Q: The target is a YpoC-like domain-containing protein from Sporosarcina, possibly just one domain of it: MNRFSKDLLKPYFEPWDNVKEAIEQMYEENNPGKIEQMEQSIQQYIQLLEYGGTEINDLTGKNEYILLPLNGSERLEFIKKQIHSRYAFVQLSALFDETRKKAARLSVTH

The starting binder is a nanobody: EVQLVESGGGVVQPGGSLRLSCVASRIIPKLILAAWYRQTPGNQRDWLATINILGVKSYADSVKGRFTVSRDNAKNTVYLQMNSLRPEDTALYYCRDMKTGYWGQGTLVTVSS

Structure prediction before any mutation:
Amino acid sequence: MNRFSKDLLKPYFEPWDNVKEAIEQMYEENNPGKIEQMEQSIQQYIQLLEYGGTEINDLTGKNEYILLPLNGSERLEFIKKQIHSRYAFVQLSALFDETRKKAARLSVTH
Amino acid sequence: EVQLVESGGGVVQPGGSLRLSCVASRIIPKLILAAWYRQTPGNQRDWLATINILGVKSYADSVKGRFTVSRDNAKNTVYLQMNSLRPEDTALYYCRDMKTGYWGQGTLVTVSS
Repeated sequence: MNRFSKDLLKPYFEPWDNVKEAIEQMYEENNPGKIEQMEQSIQQYIQLLEYGGTEINDLTGKNEYILLPLNGSERLEFIKKQIHSRYAFVQLSALFDETRKKAARLSVTH
Repeated sequence: EVQLVESGGGVVQPGGSLRLSCVASRIIPKLILAAWYRQTPGNQRDWLATINILGVKSYADSVKGRFTVSRDNAKNTVYLQMNSLRPEDTALYYCRDMKTGYWGQGTLVTVSS
């Protein structure tokens, strides 16, 4: 079974898809509970990346997550540093969306 | 129809305990992210605690260490255990489903000698 199939990735995307609107509302209300919810969502994104596995980038020699988008490591670090800002939510949402698209491309090329 | 039902409020002496329940109706088939609030007359509702479906919790500083939020996913129910109650905890307590924005009707807690 293709590890990037929609069915196999559903457990890694569904928690975010279920909670993201509630988290956005918490940022709009400046609800302090947003922080723990965002921290859990970041952990779930990392679990999705770990499921996707790694490969060596031939140009850098570094082991990189297959599902991590362009500049994804730097974007994750800025999300953690900016977690009190709605900008962190927007960037994490973007990372989930970009990873979903990348996984869809990879599922078809196999 | 009522989407969330709080219960367990009542009158208790200072230092006492109460356990509030919030049961979601079938129109909210799964509480993904629930929160407890309280309100005194003439004031806005104050956030107290949040719990998500995986059990990740957070608390307002005013109740940290005295209140505990928990859930039973099989019953689609969220709880607020309130210990070491003080007269200033007297309020109407609300449950909220953060995904839909629905509020319960509230349950009154009175702490007095």

Where do they meet?

A: On a mostly helical surface. The binder's CDR1 lies against target Asn18, Val19, Ala22 and Gln37, its CDR2 against Met26, Glu36, Gln37 and Gln40, and its CDR3 against Glu29. Framework residues Tyr37 and Trp47 meet the target around Asn31. Numbering is sequential along each chain, not by an antibody scheme. Every structure and binding outcome here is a prediction, with no measurement behind it.

Q: Mutations go into the incumbent, the best design so far. In CDR3, Arg96 forms a salt bridge with target Glu29, and Lys99 grazes Asn18 and Ala22. Does R96Y/K99H improve affinity?

A: No, predicted affinity drops, and no reliable pose emerges. Losing the salt bridge is a plausible cause, though both mutations remove positive charge.

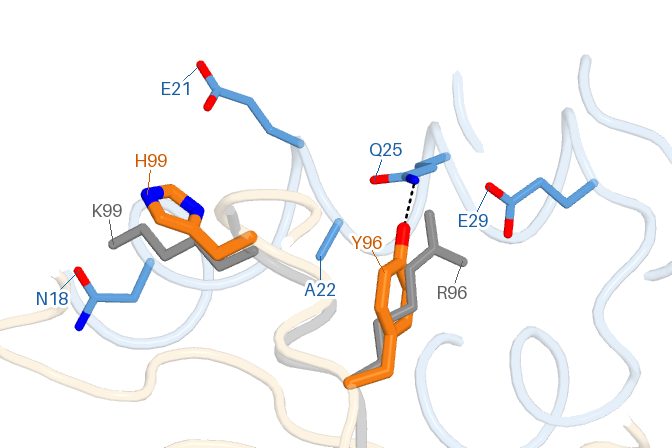
R96Y/K99H near target Glu21 and Glu29, with old side chains gray, new ones orange and target residues blue. Only one of the repeated predictions is pictured each time, with dashes for its possible hydrogen bonds; only those that persist from model to model count as bonds in the text.

Q: Leu33 in CDR1 rests against target Ala22 and Gln37. Is the L33E variant a stronger binder?

A: No, it is predicted to be weaker, with an uncertain pose. A carboxylate is probably costly to bury beside nonpolar Ala22.

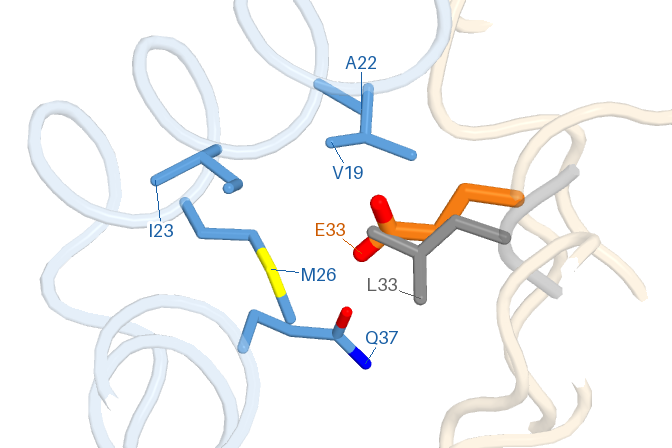
L33E near target Val19, Ala22 and Gln37.

Q: If R96N/K99H replaced the Glu29 salt-bridge partner and the lightly engaged lysine, would the complex be more or less stable?

A: Less stable, by prediction, and the binder finds no dependable placement. Asparagine is short and neutral, so it likely cannot stand in for arginine, but His99 may contribute too.

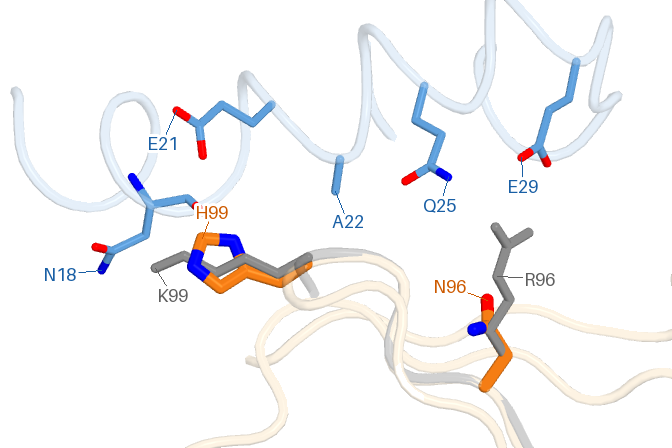
R96N/K99H laid onto the incumbent's pose, near target Glu21 and Glu29.

Q: Is L33S/K99R expected to increase affinity? It shrinks the leucine on target Ala22 and Gln37 and keeps position 99 positive.

A: No; little change is expected, so the incumbent stays. Ser33 only skims Ala22, and Arg99 skims Glu21. Binder Ser58 gains hydrogen bonds to target Gly33 and Gln37, perhaps offsetting packing lost by Asn52 and Val56.

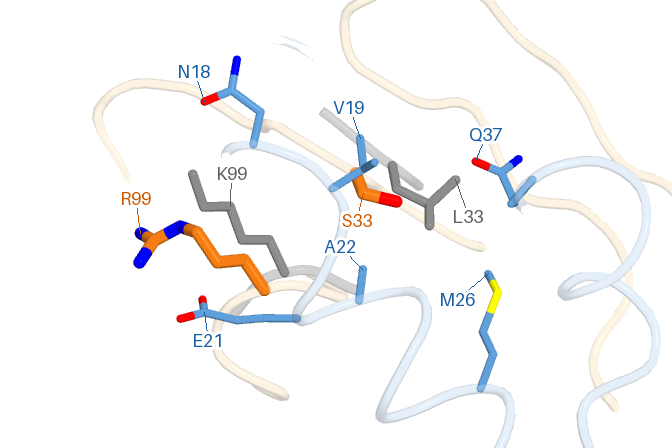
L33S/K99R near target Glu21, Ala22 and Gln37.

Q: Could you tell me whether L33V, at that same contact with Ala22 and Gln37, improves affinity?

A: Yes, predicted affinity improves, making this the incumbent. Val33 sits against target Val19 and Ala22, suggesting that a compact hydrophobic side chain fits this patch better.

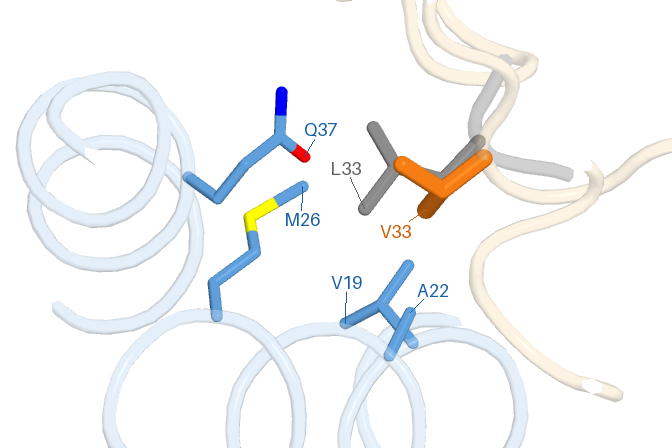
L33V near target Val19 and Ala22.

Q: Met98 in CDR3 leans on target Met26. Is the M98Q variant a stronger binder?

A: No, it is modelled as weaker. Gln98 touches Ala22 and Met26 but gains no hydrogen bond, so its amide may be sheltered from water without compensation in this design.

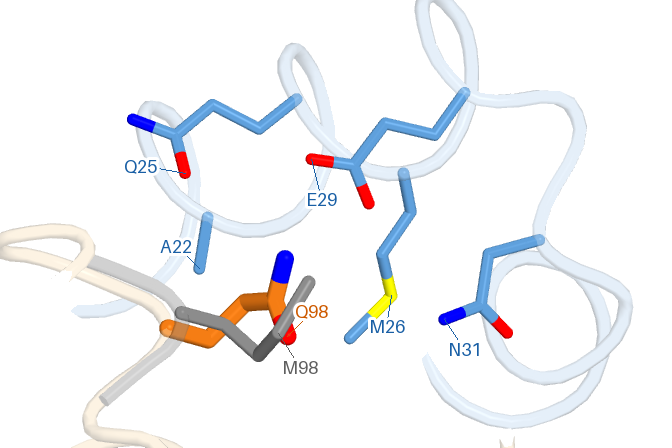
M98Q near target Ala22 and Met26.

Q: If R96I alone replaced the arginine paired with target Glu29, how stable would the complex be?

A: Far less stable in the prediction, with no trustworthy pose. This isolates position 96, and the likely reason is that isoleucine offers the glutamate neither charge nor hydrogen bonds.

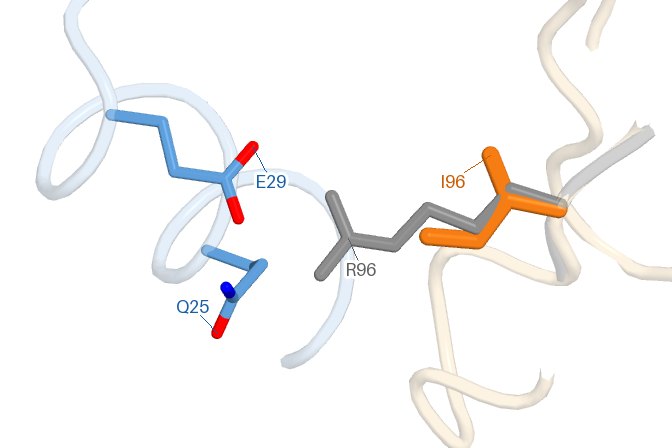
R96I laid onto the incumbent's pose, near target Gln25 and Glu29.

Q: In CDR2, Thr50 contacts target Met26, Leu54 brushes Gln40 and Gln44, and Ser58 contacts Glu36. Is T50N/L54E/S58G expected to increase affinity?

A: Yes, an increase is expected, and all three carry forward. Asn50 keeps Met26 and hydrogen-bonds to the backbone of target Gly33. Glu54 lies loosely near Pro15 and Gln44, and Gly58 hardly reaches Glu36. This design cannot show which mutation matters.

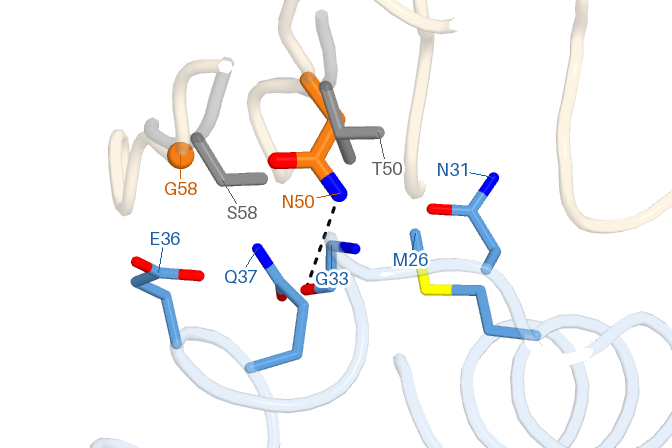
T50N/S58G near target Met26, Gly33 and Glu36.

Q: Val33 now rests on target Ala22, while Glu54 only grazes Pro15 and Gln44. Does V33G/E54Q improve affinity?

A: No, predicted affinity drops sharply and the pose becomes unreliable. Glycine removes the packing side chain and may loosen CDR1, which seems likelier to matter than the peripheral E54Q.

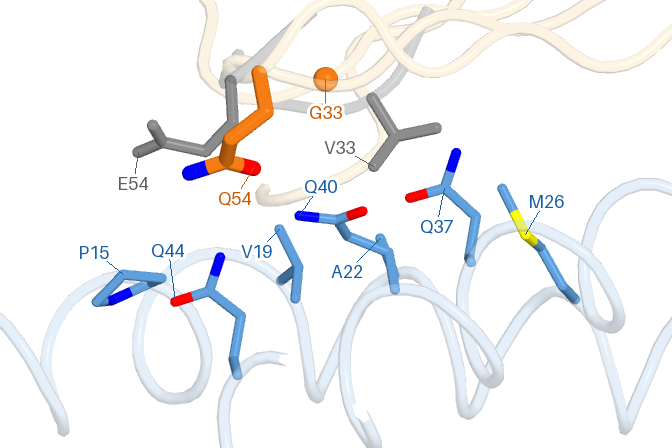
V33G/E54Q near target Pro15, Ala22 and Gln44.

Q: Asn52 in CDR2 touches target Val19 and hydrogen-bonds to Gln37. Is N52T/E54L, which also restores leucine at the rim, a stronger binder?

A: No, it is predicted to be much weaker, without a settled pose. Earlier incumbents carried Leu54, so suspicion falls on Thr52, whose branched side chain may fit poorly here.

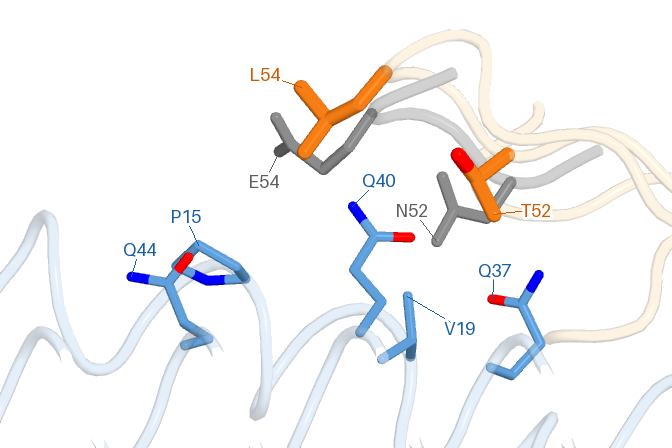
N52T/E54L near target Pro15, Val19 and Gln37.

Q: Asn50 contacts target Met26 and bonds to the Gly33 backbone. With N50T, would the complex be more or less stable?

A: About equally stable, as computed, and Asn50 stays. Threonine keeps Met26 but loses the hydrogen bond, so the earlier gain probably owes more to L54E, S58G or both.

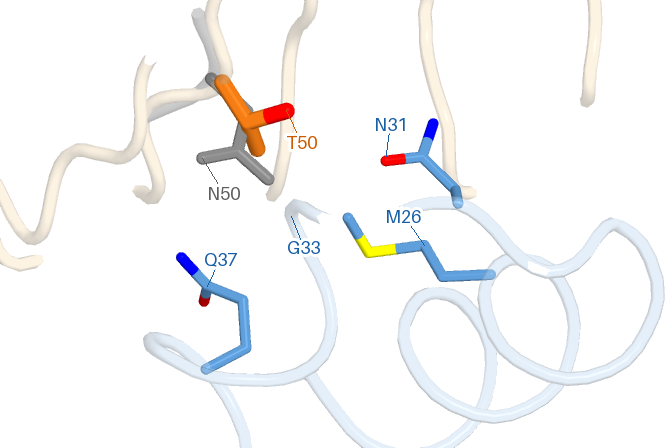
N50T near target Met26 and Gly33.

Q: Is V33M/N50Y expected to increase affinity? It enlarges the residues facing target Ala22 and Met26.

A: No; a decrease is expected. Met33 spreads across Val19, Ala22, Met26 and Gln37, and Tyr50 hydrogen-bonds to Glu36. But binder Asn52 loses Gln37 and Ile32 loses Val19, so the added bulk may displace useful neighbours.

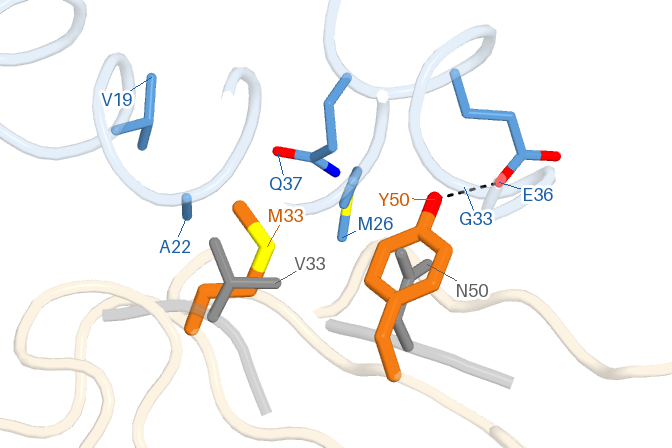
V33M/N50Y near target Ala22, Met26, Glu36 and Gln37.

Q: Ile53 in CDR2 lightly touches target Asn18, as Glu54 does Pro15 and Gln44. Does I53D/E54F improve affinity?

A: No, predicted affinity is steady, and neither is kept. Phe54 settles against Pro15, while Asp53 stays at the fringe of Asn18. These rim positions seem tolerant, unless the two effects cancel.

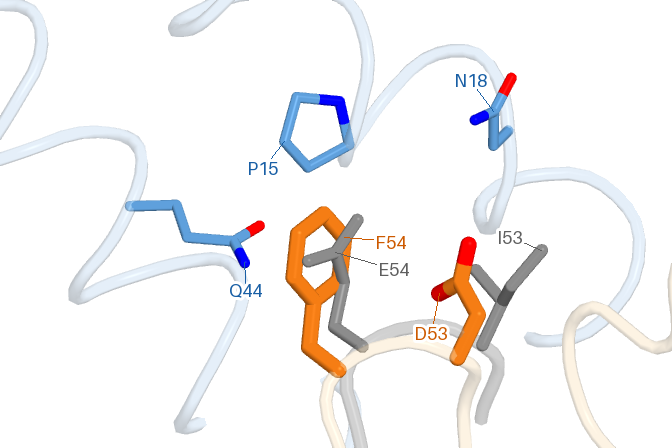
I53D/E54F near target Pro15 and Asn18.

Q: Is V33A, which trims the valine on target Ala22, a stronger binder?

A: No, it is predicted to be weaker. Ala33 scarcely reaches Ala22, and binder Asn50 loses its bond to Gly33. Alanine probably underfills the space that valine occupies.

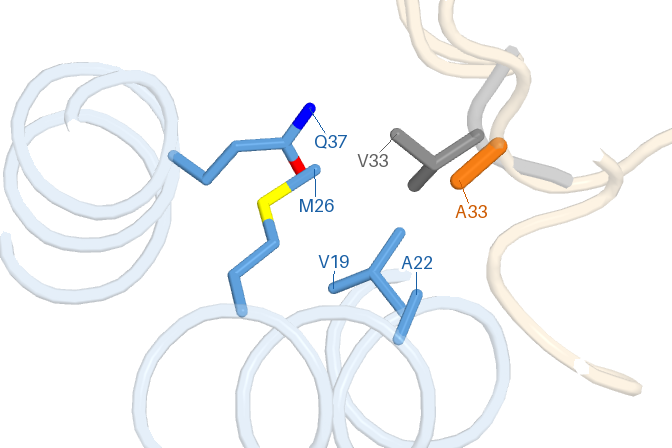
V33A near target Val19 and Ala22.

Q: Val56 in CDR2 lies against target Glu36 and Gln40, with a backbone hydrogen bond to Gln37, and Arg96 still pairs with Glu29. How stable would the complex be with V56M/R96I?

A: Much less stable, by prediction, with no credible pose. R96I alone has a similar effect, so little can be learned about Met56.

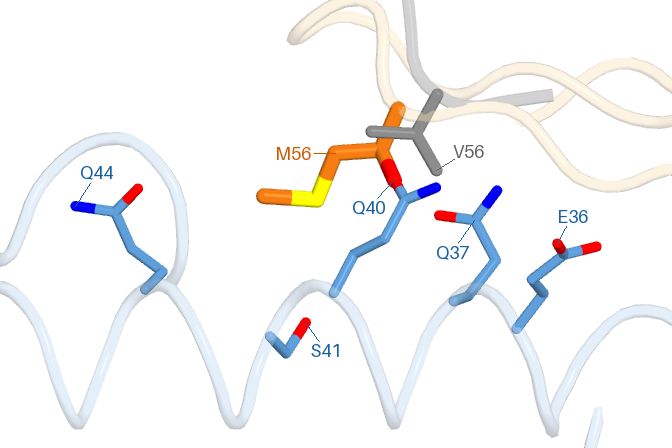
V56M near target Glu36, Gln37 and Gln40.

Q: Asn52 contacts target Val19 and Gln37, and Met98 contacts Met26. Is N52S/M98Q expected to increase affinity?

A: Yes, a large increase is expected, and this becomes the incumbent. Gln98 lies against Ala22 and Met26, hydrogen-bonds to Gln25 and Glu29, and adds a backbone bond to Gln25. Ser52 nearly lets go of Gln37, while binder Asn50 leaves Met26 and bonds to Gln37 instead. M98Q alone is unfavorable in the earlier background, so the smaller Ser52, perhaps with the other CDR2 mutations, may let the binder settle where glutamine finds partners. N52S is never seen alone.

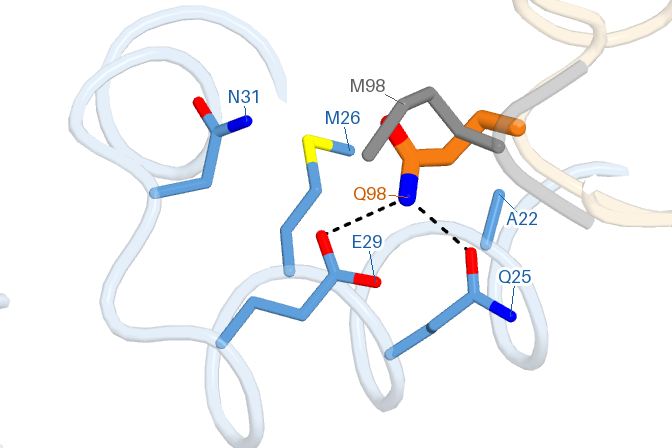
M98Q near target Gln25, Met26 and Glu29.

Q: Ile32 in CDR1 lies against target Asn18 and Val19. Does I32L improve affinity?

A: Yes, predicted affinity improves, and Leu32 is kept. It contacts only Asn18, but binder Val33 regains Val19 and Ile53 closes on Asn18, although Val56 loses Glu36. Moving the branch away from the backbone may let the neighbours seat better.

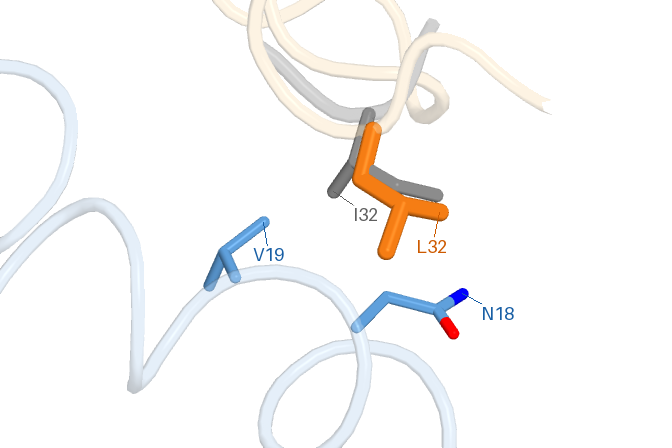
I32L near target Asn18 and Val19.

Q: Leu32 touches target Asn18, Arg96 pairs with Glu29, and Gly101 in CDR3 brushes Gln25. Is L32F/R96D/G101L a stronger binder?

A: No, it is predicted to be far weaker, and its placement is uncertain. Asp96 would likely repel Glu29, though the two bulkier residues could also hurt.

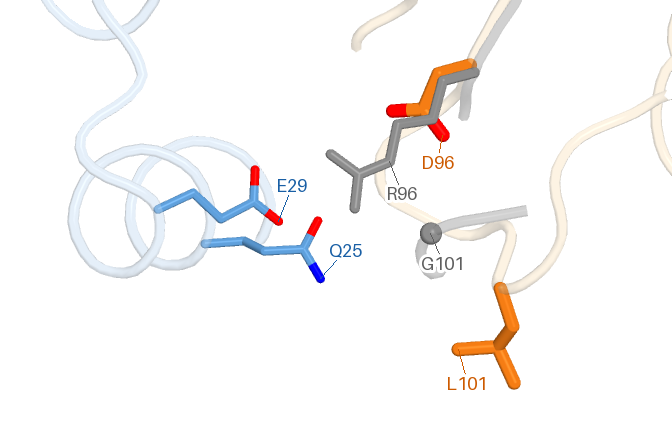
R96D/G101L laid onto the incumbent's pose, near target Gln25 and Glu29.

Q: Ile51 in CDR2 makes only glancing contact with target Gln37. With I51N, would the complex be more or less stable?

A: Far less stable in the prediction. Asn51 has no lasting target contact, while binder Glu54 gains a hydrogen bond to Asn18 and Val56 regains Glu36. The contacts don't explain the loss. This isoleucine usually points into a nanobody's core, so a polar replacement may unsettle CDR2.

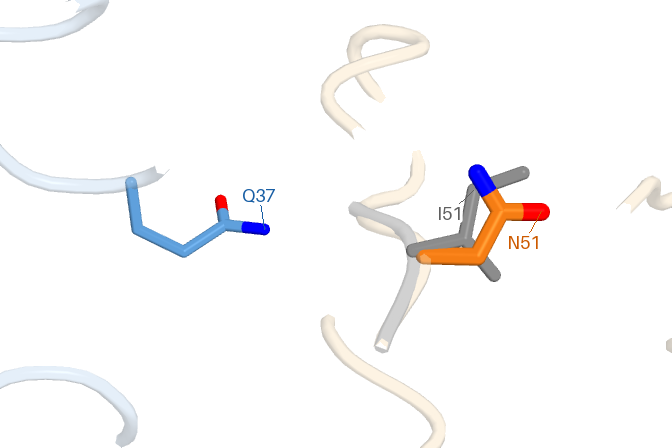
I51N near target Gln37.

Q: Which design is best overall?

A: The one carrying I32L/L33V/T50N/N52S/L54E/S58G/M98Q, predicted to bind far better than the start, with a confidently modelled interface.

Its sequence is: EVQLVESGGGVVQPGGSLRLSCVASRIIPKLLVAAWYRQTPGNQRDWLANISIEGVKGYADSVKGRFTVSRDNAKNTVYLQMNSLRPEDTALYYCRDQKTGYWGQGTLVTVSS

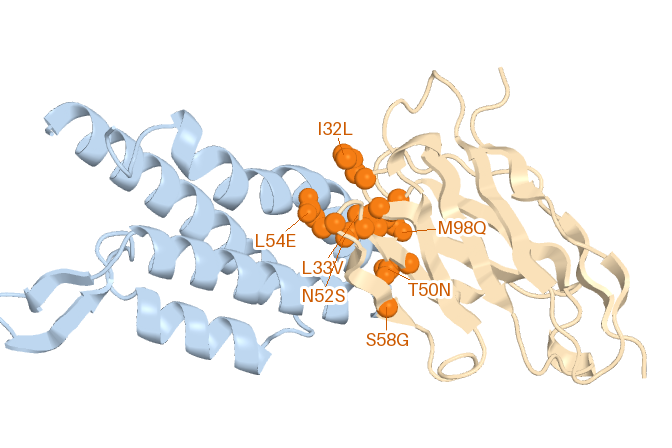
The whole final complex, target pale blue and binder pale orange, with side chains that differ from the start as orange spheres.

Q: What does this target want from a binder?

A: The predictions favor a positive charge facing target Glu29, supplied by Arg96; every design lacking it loses ground. Nearby, Gln98 covers Ala22 and Met26 and bonds to Glu29, though it is favored only alongside Ser52 and the revised CDR2. Lys99 forms another salt bridge, with target Glu21.

The nonpolar patch at target Val19 and Ala22 favors compact, hydrophobic Val33, with Leu32 beside it on Asn18. Around target Gly33 and Gln37, the favored arrangement has modest polar residues, Asn50 and Ser52, with Val56 packing and bonding through its backbone. Framework Tyr37 and Trp47, never varied, hold the stretch from Asn31 to Gly33. Positions 53 and 54 appear more forgiving.

The predictions argue against replacing Arg96, putting an acid or too small a side chain at 33, enlarging 33 and 50 together, and making Ile51 polar. Threonine at 52 is also suspect.